Changes to a minibinder against a CheY-like chemotaxis protein

The target was a CheY-like chemotaxis protein from Sphingomonadaceae.

Target sequence: MLVEHVLNDRLSDIAEKEPNPEASPNPVQEKIVDKDEARVDILLVEDDDADAYIILEALKNIPKVKSVVRAIDGVEALEIVDARNFVPHLALVDLSMPRKNGFALLAELKARIQVDFPSVVLTSSHAEMDVFRAGKNGAWKYITKKDKIHMMTQSLRRIVKKI

Starting binder sequence: SPYPYARLLARAFRRDARRARALLVEAGEEVARLARRGEVSPEEGRFARRLLRFARRVRERLPDPEVRRNAYLWYIATHPREVDRLLLLYAQ

Predicted structure:
């Protein structure tokens, strides 16, 4: 209880500094969105929170994207698919997930009769063997994760355009 | 009002992201230490380690300070209960 006062004082001290004027959000994206264009629902399977942030921010820049549901691994992804409450038009799958890697997930999606959406692999890997293996497991396309949000937007926009 | 420390931390990030990050990382490190001693739940320990990994990855991947701040604001907004609990544990 007394320790809570110390933490609250430290946080309040930080929060009461004058805000950076450059920190004010630019509302441009809120004013551009055309609701009628937004129709693509996406399943993102990505365990790394920083990579997920980059991909999610990139998808926000694509007007055709309606919603994104994120699974942190292949187990959660299959739970979402098996529940049949969310039916994506596209899955974006990271290959390098620790508990159920992207290859295993692709194979399990392929085995499910209710799955009628394409999967695109996202990865940091450049190995041609990974590209071949993804294709054998039913991946539609394979793209490398980009470090910059706008570069990631360009890659994802080309994919979403074809949906 | 639910999750008062998470809300206060978000406000702190908008005002002074460098100091807010320092506090959050310090809290994550403390809760990770408590977890190694068995003094918090396994779930609380896992979240602390996930947060510290996120902080490291943000530093590695996102060079723009404004983008870094927004990544932390996103993290707090998507994990408000866990962040609030972590700060409470740190304060103890």
């Amino acid at each position: 209880m007394l320790v809570e006062h110390v933490l609250n004082d430290r946080l309040s001290d930080i929060a009461e500094k004058e805000p950076n004027p450059e920190a004010s959000p630019n509302p441009v994206q809120e004013k551009i969105v055309d609701k009628d264009e937004a129709r693509v629902d996406i399943l993102l399977v990505e365990d790394d929170d920083a990579d997920a942030y980059i991909i999610l921010e990139a998808l926000k820049n694509i007007p055709k994207v309606k919603s994104v549901v994120r699974a942190i691994d292949g187990v959660e992804a299959l739970e979402i698919v098996d529940a049949r409450n969310f039916v994506p038009h596209l899955a974006l799958v990271d290959l390098s997930m620790p508990r159920k890697n992207g290859f295993a997930l692709l194979a399990e999606l392929k085995a499910r009769i209710q799955v009628d959406f394409p999967s695109v692999v996202l990865t940091s890997s450049h190995a041609e063997m990974d590209v071949f293996r993804a294709g054998k497991n039913g991946a539609w396309k394979y793209i490398t994760k980009k470090d910059k949000i706008h570069m990631m937007t360009q890659s994802l926009r080309r994919i979403v355009k074809k949906i | 009002s639910p999750y008062p420390y998470a809300r206060l931390l978000a406000r702190a990030f908008r005002r002074d992201a460098r100091r807010a990050r320092a506090l959050l990382v310090e809290a994550g490190e403390e809760v990770a230490r408590l977890a190694r001693r068995g003094e918090v739940s396994p779930e609380e320990g896992r979240f602390a380690r996930r947060l510290l990994r996120f902080a490291r990855r943000v530093r590695e991947r996102l060079p723009d300070p404004e983008v870094r701040r927004n990544a932390y604001l996103w993290y707090i907004a998507t994990h408000p209960r866990e962040v609030d609990r972590l700060l409470l544990l740190y304060a103890q």

All structures and binding effects described here were predicted by computation, and none is an experimental finding.

1. Modeling suggested that, upon p.Ala12Arg/p.Arg61Tyr, the binder lost affinity for the target. In binder helix 1, Ala12 had rested against target Ile14 and Ala15. In helix 3, Arg61 had formed salt bridges with target Asp51 and Asp147, leaned on Ile54 and hydrogen-bonded to the Lys146 backbone. The variant could not be placed reliably, so crowding at position 12 and lost charge pairing at 61 were only possible causes. The starting design remained the current lead.

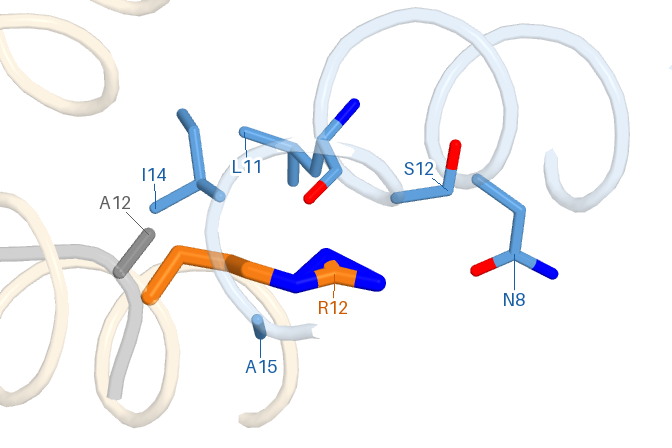
Binder change p.Ala12Arg, with the old side chain in gray, the new one in orange, and target Asn8, Leu11, Ser12, Ile14 and Ala15 in blue. The close-ups each come from a single predicted structure, whose polar contacts are dashed; a bond that most other predictions lack is treated as absent in the text.

2. The prediction for the binder was that p.Arg15Tyr/p.Leu62Lys made it bind the target worse. Binder Arg15, in helix 1, had hydrogen-bonded to the backbone of target Ala15, Glu16 and Lys17, while the binder's loop residue Leu62 lay against target Tyr53 and Ile54. Tyrosine cannot reproduce arginine's spread of hydrogen-bond donors, which may have mattered, but no dependable complex emerged to show it. Neither change was kept.

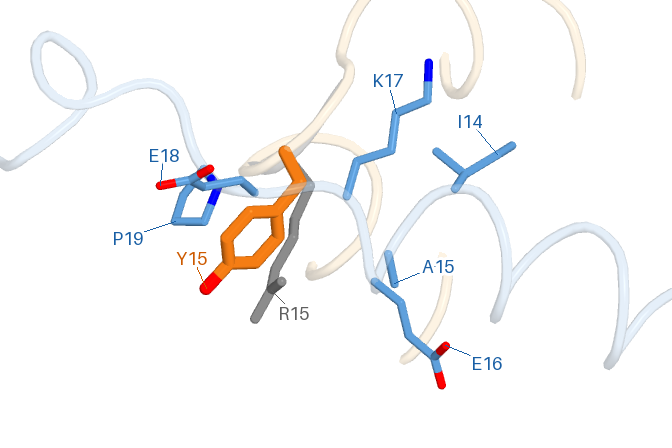
Binder change p.Arg15Tyr, overlaid on the earlier pose, beside target Ile14 through Pro19.

3. My read of the prediction for p.Phe54Leu/p.Leu62Val was a probable loss in affinity. Phe54, in binder helix 3, had covered target Asp49 and Ala50, near the Tyr53 and Ile54 surface met by binder Leu62. Both replacements were hydrophobic but smaller, and may have left this target helix less well covered. The variant's binding mode was uncertain, and the current lead stood.

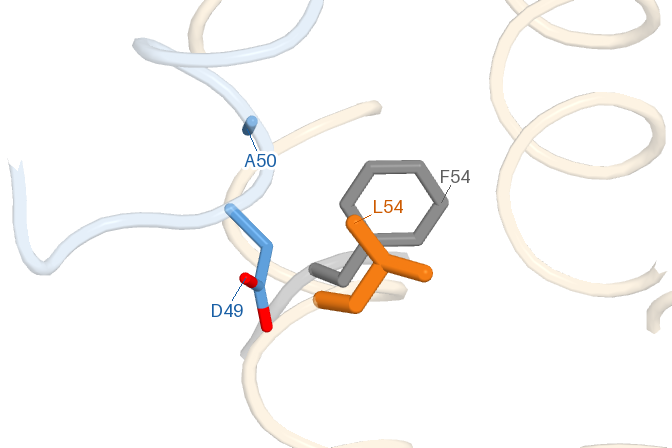
Binder change p.Phe54Leu beside target Asp49 and Ala50.

4. Applied to this binder, p.Tyr5Thr/p.Glu26Tyr yielded a looser predicted binder. Tyr5, in binder helix 1, had lain across target Glu4, Leu7 and Asn8, and Glu26, in binder helix 2, had paired with target Arg10. Threonine has less reach than tyrosine, and tyrosine lacks glutamate's charge. Either could explain the loss, though the new contacts could not be established. The pair was dropped.

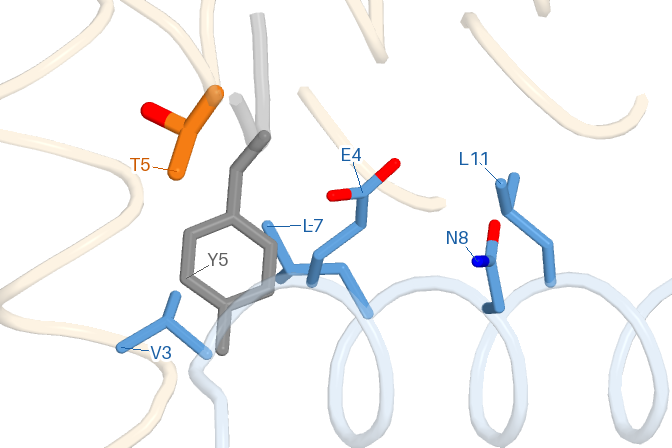
Binder change p.Tyr5Thr with target Val3, Glu4, Leu7, Asn8 and Leu11.

5. Modeling indicated that p.Arg19Val/p.Tyr75Asn cost the binder affinity. Arg19, in binder helix 2, had formed a salt bridge with target Asp13 and touched Ile14, although it sat near the like-charged Lys17. Tyr75, in binder helix 4, had pressed against target Asp49 and hydrogen-bonded to it. The shorter replacements plausibly fell short of these partners, but the variant gave no trustworthy pose and was set aside.

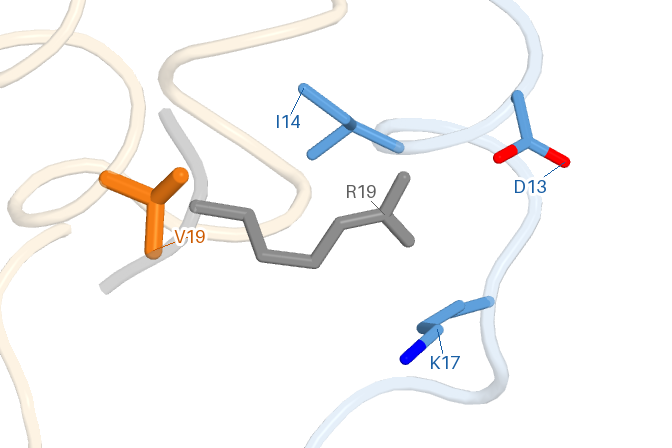
Binder change p.Arg19Val, overlaid on the earlier pose, with target Asp13, Ile14 and Lys17.

6. For the binder, p.Tyr5His/p.Tyr75Phe was predicted to mean better binding. Binder His5 hydrogen-bonded to target Glu4 and Asn8, where tyrosine had only made surface contact. Binder Phe75 stayed against target Asp49 without the former hydrogen bond, and binder Arg15 lost its backbone bonds to target Glu16 and Lys17, along with its packing on Lys17. A ring of suitable shape may have mattered more than a hydroxyl at either site, though the round did not separate the changes. Both entered the current lead.

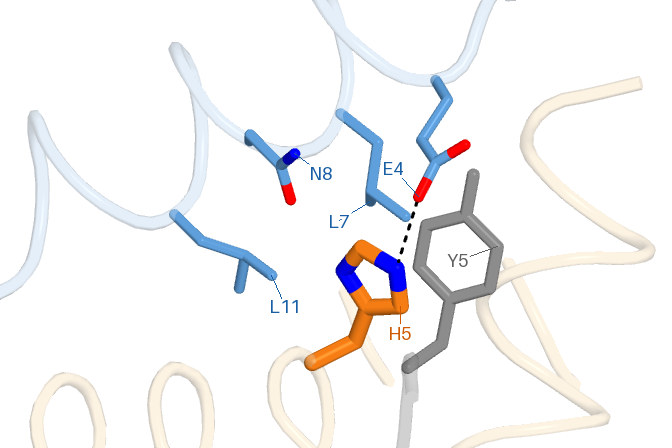
Binder change p.Tyr5His with target Glu4, Leu7, Asn8 and Leu11.

7. I read the modeling of p.Arg68Ala/p.Glu82Arg/p.Leu86Val as a probable gain in affinity. Binder position 68, in helix 4, and positions 82 and 86, in helix 5, had no persistent contact with the target before or after. The contacts therefore did not explain the gain, although an effect on the binder's own fold was conceivable. All three changes were carried forward.

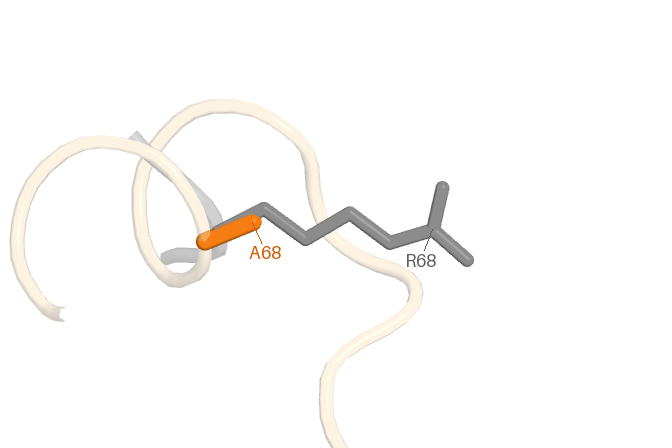
Binder change p.Arg68Ala, with no target residue near enough to draw.

8. Applied to the current lead, p.Leu88Lys yielded a binder of about equal predicted affinity. Leu88, in binder helix 5, had rested on target Glu4, whereas lysine only grazed Glu4 and Leu7 and formed no salt bridge. Elsewhere, binder Arg53 lost its salt bridge to target Asp48. Placing a positive charge near an acid was evidently not enough to help, and Leu88 stayed.

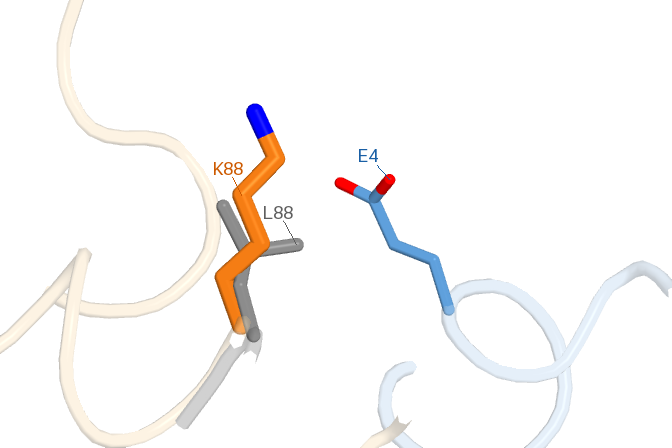
Binder change p.Leu88Lys beside target Glu4.

9. Modeling suggested that, upon p.Leu62Ile/p.Val67Ala, the binder retained its affinity. Binder Ile62 met target Tyr53 and Ile54 as leucine had, consistent with their similar size and hydrophobicity. In binder helix 4, Ala67 kept valine's faint contact with target Tyr53 but no longer reached Ile149. So marginal a contact apparently counted for little, and the current lead was unchanged.

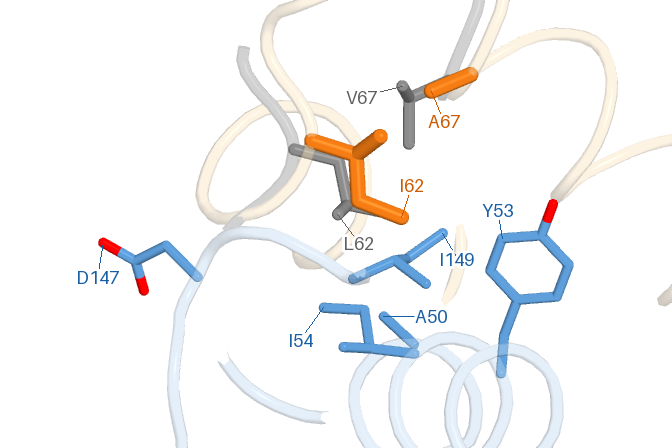
Binder changes p.Leu62Ile/p.Val67Ala with target Ala50, Tyr53, Ile54, Asp147 and Ile149.

10. The prediction for p.Arg50Tyr was that it made the binder bind far worse. Arg50, in binder helix 3, had formed a salt bridge with target Asp49 despite the nearby positive charge of target Arg70. With tyrosine there, no reliable complex was found. Because this change came alone, the loss belonged to position 50, most likely through the missing charge pair or a poorly fitting ring. Arg50 was retained.

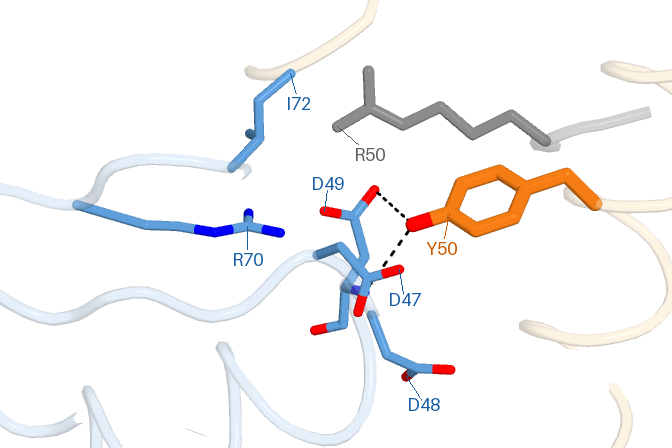
Binder change p.Arg50Tyr with target Asp47, Asp48, Asp49, Arg70 and Ile72.

11. My read on p.Arg57Val/p.Val67Ala/p.Leu87Phe was a large predicted loss in affinity. Arg57, in binder helix 3, had bridged to target Asp48 and Asp51. Binder Val67 had only brushed target Tyr53 and Ile149, as binder Leu87, in helix 5, had brushed target Leu7. Since Ala67 was tolerated in round 9, losing the arginine seemed the likeliest cause, but without a credible pose the bulkier Phe87 could not be excluded. None of the changes was kept.

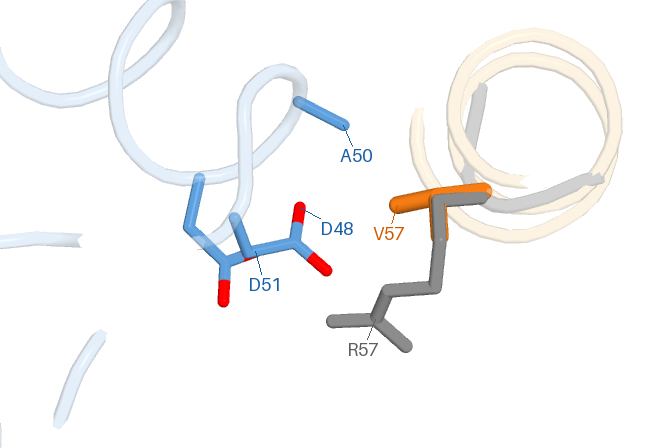
Binder change p.Arg57Val, overlaid on the earlier pose, with target Asp48, Ala50 and Asp51.

12. Introduced into the current lead, p.Val67Thr/p.His79Phe yielded a tighter predicted binder. Binder Thr67 skimmed target Tyr53 and Ile149 just as valine had, and Phe79, in a binder loop, kept histidine's slight contact with target Asp49. One edge position became more polar and the other more hydrophobic, but the contacts offered no explanation for the gain. Both changes were carried forward.

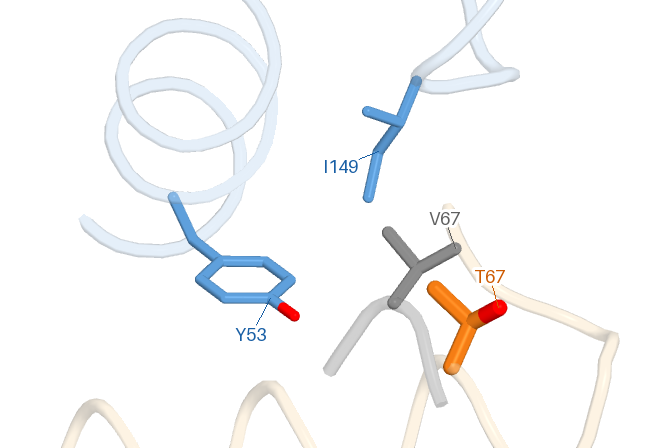
Binder change p.Val67Thr beside target Tyr53 and Ile149.

13. Modeling suggested that, with p.Arg59Glu, the binder gained affinity. Position 59, in binder helix 3, made no lasting target contact with either side chain, and binder Arg53 stopped packing against target Asp48, so the contacts did not account for the result. Glutamate might have eased repulsion within this arginine-rich helix, though that was conjecture. The variant became the current lead.

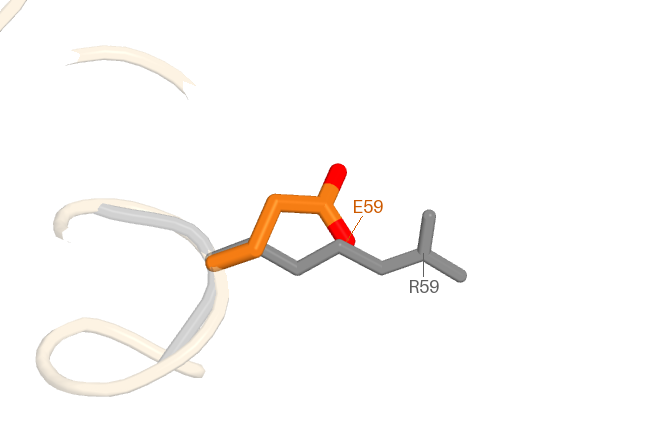
Binder change p.Arg59Glu, with the old binder overlaid on the new pose and no target residue near enough to draw.

14. For the binder, p.His5Phe/p.Thr67Val was predicted to make no real difference to binding. Binder Phe5 gave up histidine's hydrogen bond to target Glu4 but lay across Glu4, Leu7 and Asn8, and binder Leu23 gained contact with target Arg10. Binder Val67 kept the same light contacts as threonine. Added packing may have offset the lost bond. The result also hinted that Thr67 was not the source of the gain in round 12, without isolating it. The current lead kept His5 and Thr67.

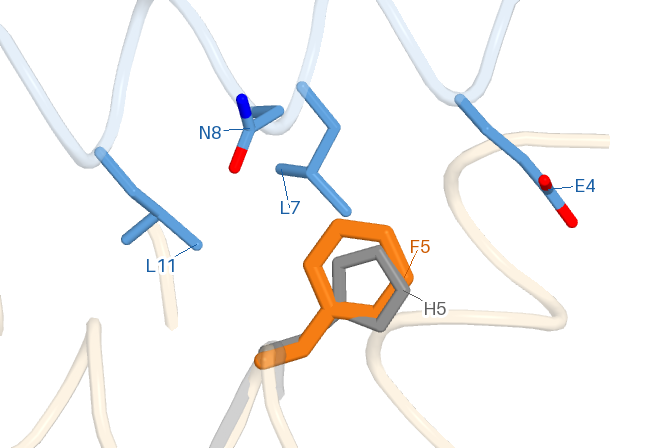
Binder change p.His5Phe with target Glu4, Leu7, Asn8 and Leu11.

15. I read the prediction for p.Ala12Tyr/p.Asp16Val as a probable large loss in affinity. Binder Ala12 had sat against target Ile14, which the binder's loop residue Asp16 only just reached. The variant had no well-defined placement. As in round 1, a large residue at position 12 accompanied a loss, suggesting little room there, although each round included another change. The current lead stood.

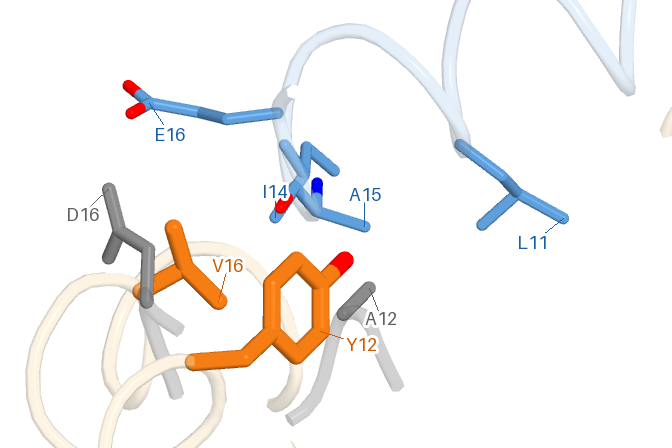
Binder changes p.Ala12Tyr/p.Asp16Val, overlaid on the earlier pose, with target Leu11, Ile14, Ala15 and Glu16.

16. Applied to this binder, p.Glu26Gly/p.Arg57Tyr yielded a far looser predicted binder. The changes removed the charges that had paired binder Glu26 with target Arg10, and binder Arg57 with target Asp48 and Asp51. Glycine may also have destabilized binder helix 2. No convincing complex remained to inspect. Both positions had figured in earlier losses, though neither was changed alone, and the pair was discarded.

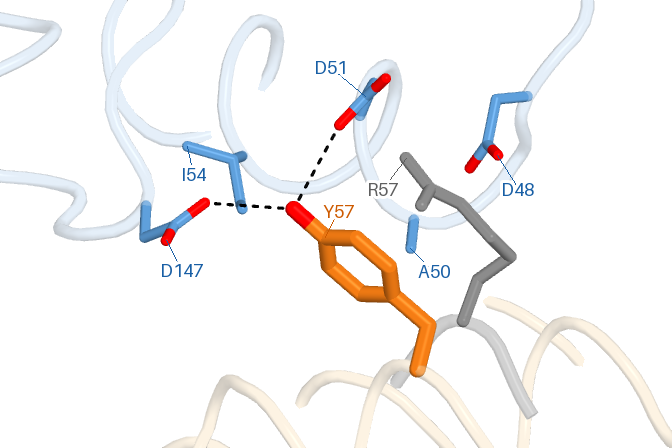
Binder change p.Arg57Tyr with target Asp48, Ala50, Asp51, Ile54 and Asp147.

17. Modeling suggested that, upon p.Arg11Ile/p.Arg61Tyr, the binder lost affinity. Ile11, in binder helix 1, settled against target Ala15, which arginine had scarcely reached. Binder Tyr61, however, only grazed target Asp147, giving up arginine's salt bridges and its contacts with target Ile54 and Lys146. Binder His5 also lost its hydrogen bond, and binder Arg57 and Tyr90 lost some packing. Together with round 1, this pointed to position 61 as the likelier cause. Neither change was kept.

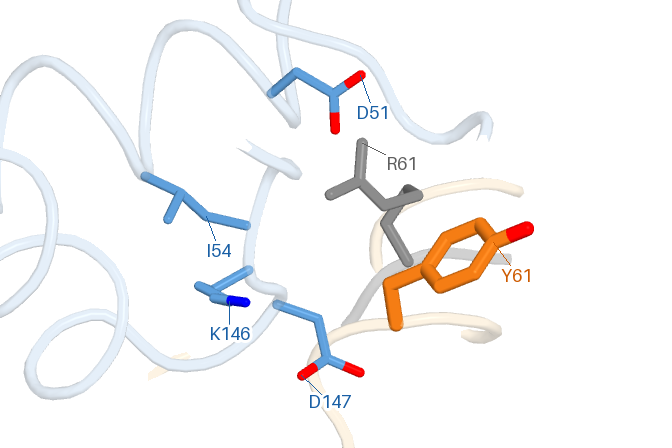
Binder change p.Arg61Tyr with target Asp51, Ile54, Lys146 and Asp147.

18. The prediction was that p.Leu62Gln/p.Leu87Gln left the binder binding about as well as before. Binder Gln62 let go of target Tyr53 and Ile54, and binder Gln87 no longer brushed target Leu7. Binder His5 lost its bond to target Glu4, and binder Arg61 its contacts with target Ile54 and Lys146, while binder Arg50 and Phe79 gained packing against target Asp49. Those gains may have compensated, or the surviving salt bridges may have mattered more than what was lost. The current lead was unchanged.

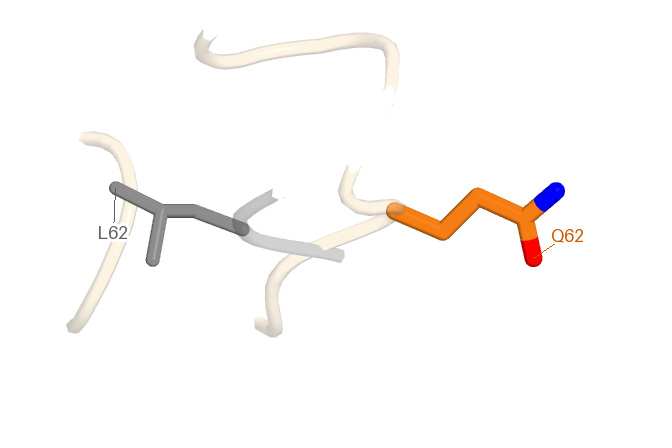
Binder change p.Leu62Gln, with the old binder overlaid on the new pose and no target residue near enough to draw.

The best design overall came from round 13 and carried p.Tyr5His/p.Arg59Glu/p.Val67Thr/p.Arg68Ala/p.Tyr75Phe/p.His79Phe/p.Glu82Arg/p.Leu86Val. It was predicted to bind far better than the starting design, with a confidently modeled interface.

Final binder sequence: SPYPHARLLARAFRRDARRARALLVEAGEEVARLARRGEVSPEEGRFARRLLRFARRVEERLPDPETARNAYLWFIATFPRRVDRVLLLYAQ

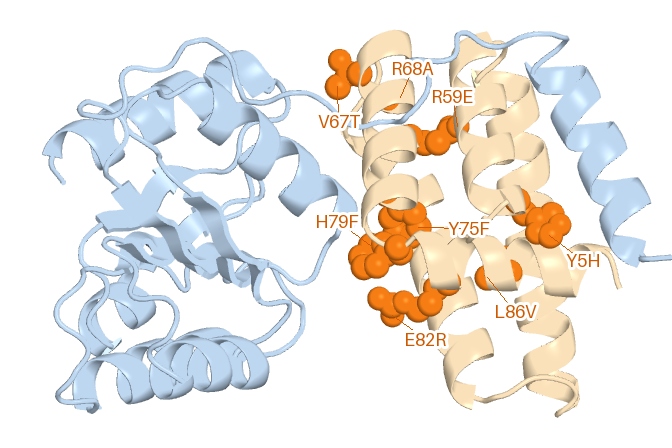
The whole final complex, with the target in pale blue, the binder in pale orange and side chains that differ from the start as orange spheres.

The predictions favored, above all, arginines along binder helix 3 facing the target's acidic patch of Asp48, Asp49, Asp51 and Asp147. The evidence was direct for binder Arg50 and came from combined changes for Arg57 and Arg61. Beside them, binder Phe54, Trp74 and Phe75 laid aromatic rings over the target helix running from Asp49 to Leu56.

Along the target's N-terminal helix, the favored binders had a ring such as histidine or phenylalanine at position 5, a small residue at 12, and Glu26 opposite target Arg10. Binder Leu8, Leu9, Leu23, Tyr90 and Ala91 covered target Leu7 and Leu11 but, like Trp74, were never varied. Binder positions 62, 67 and 88 tolerated some substitution, and several predicted gains came from positions with little or no target contact. The predictions argued against uncharged replacements for binder Arg50, Arg57 or Arg61 and, less directly, against adding bulk at position 12 or removing the acid at 26.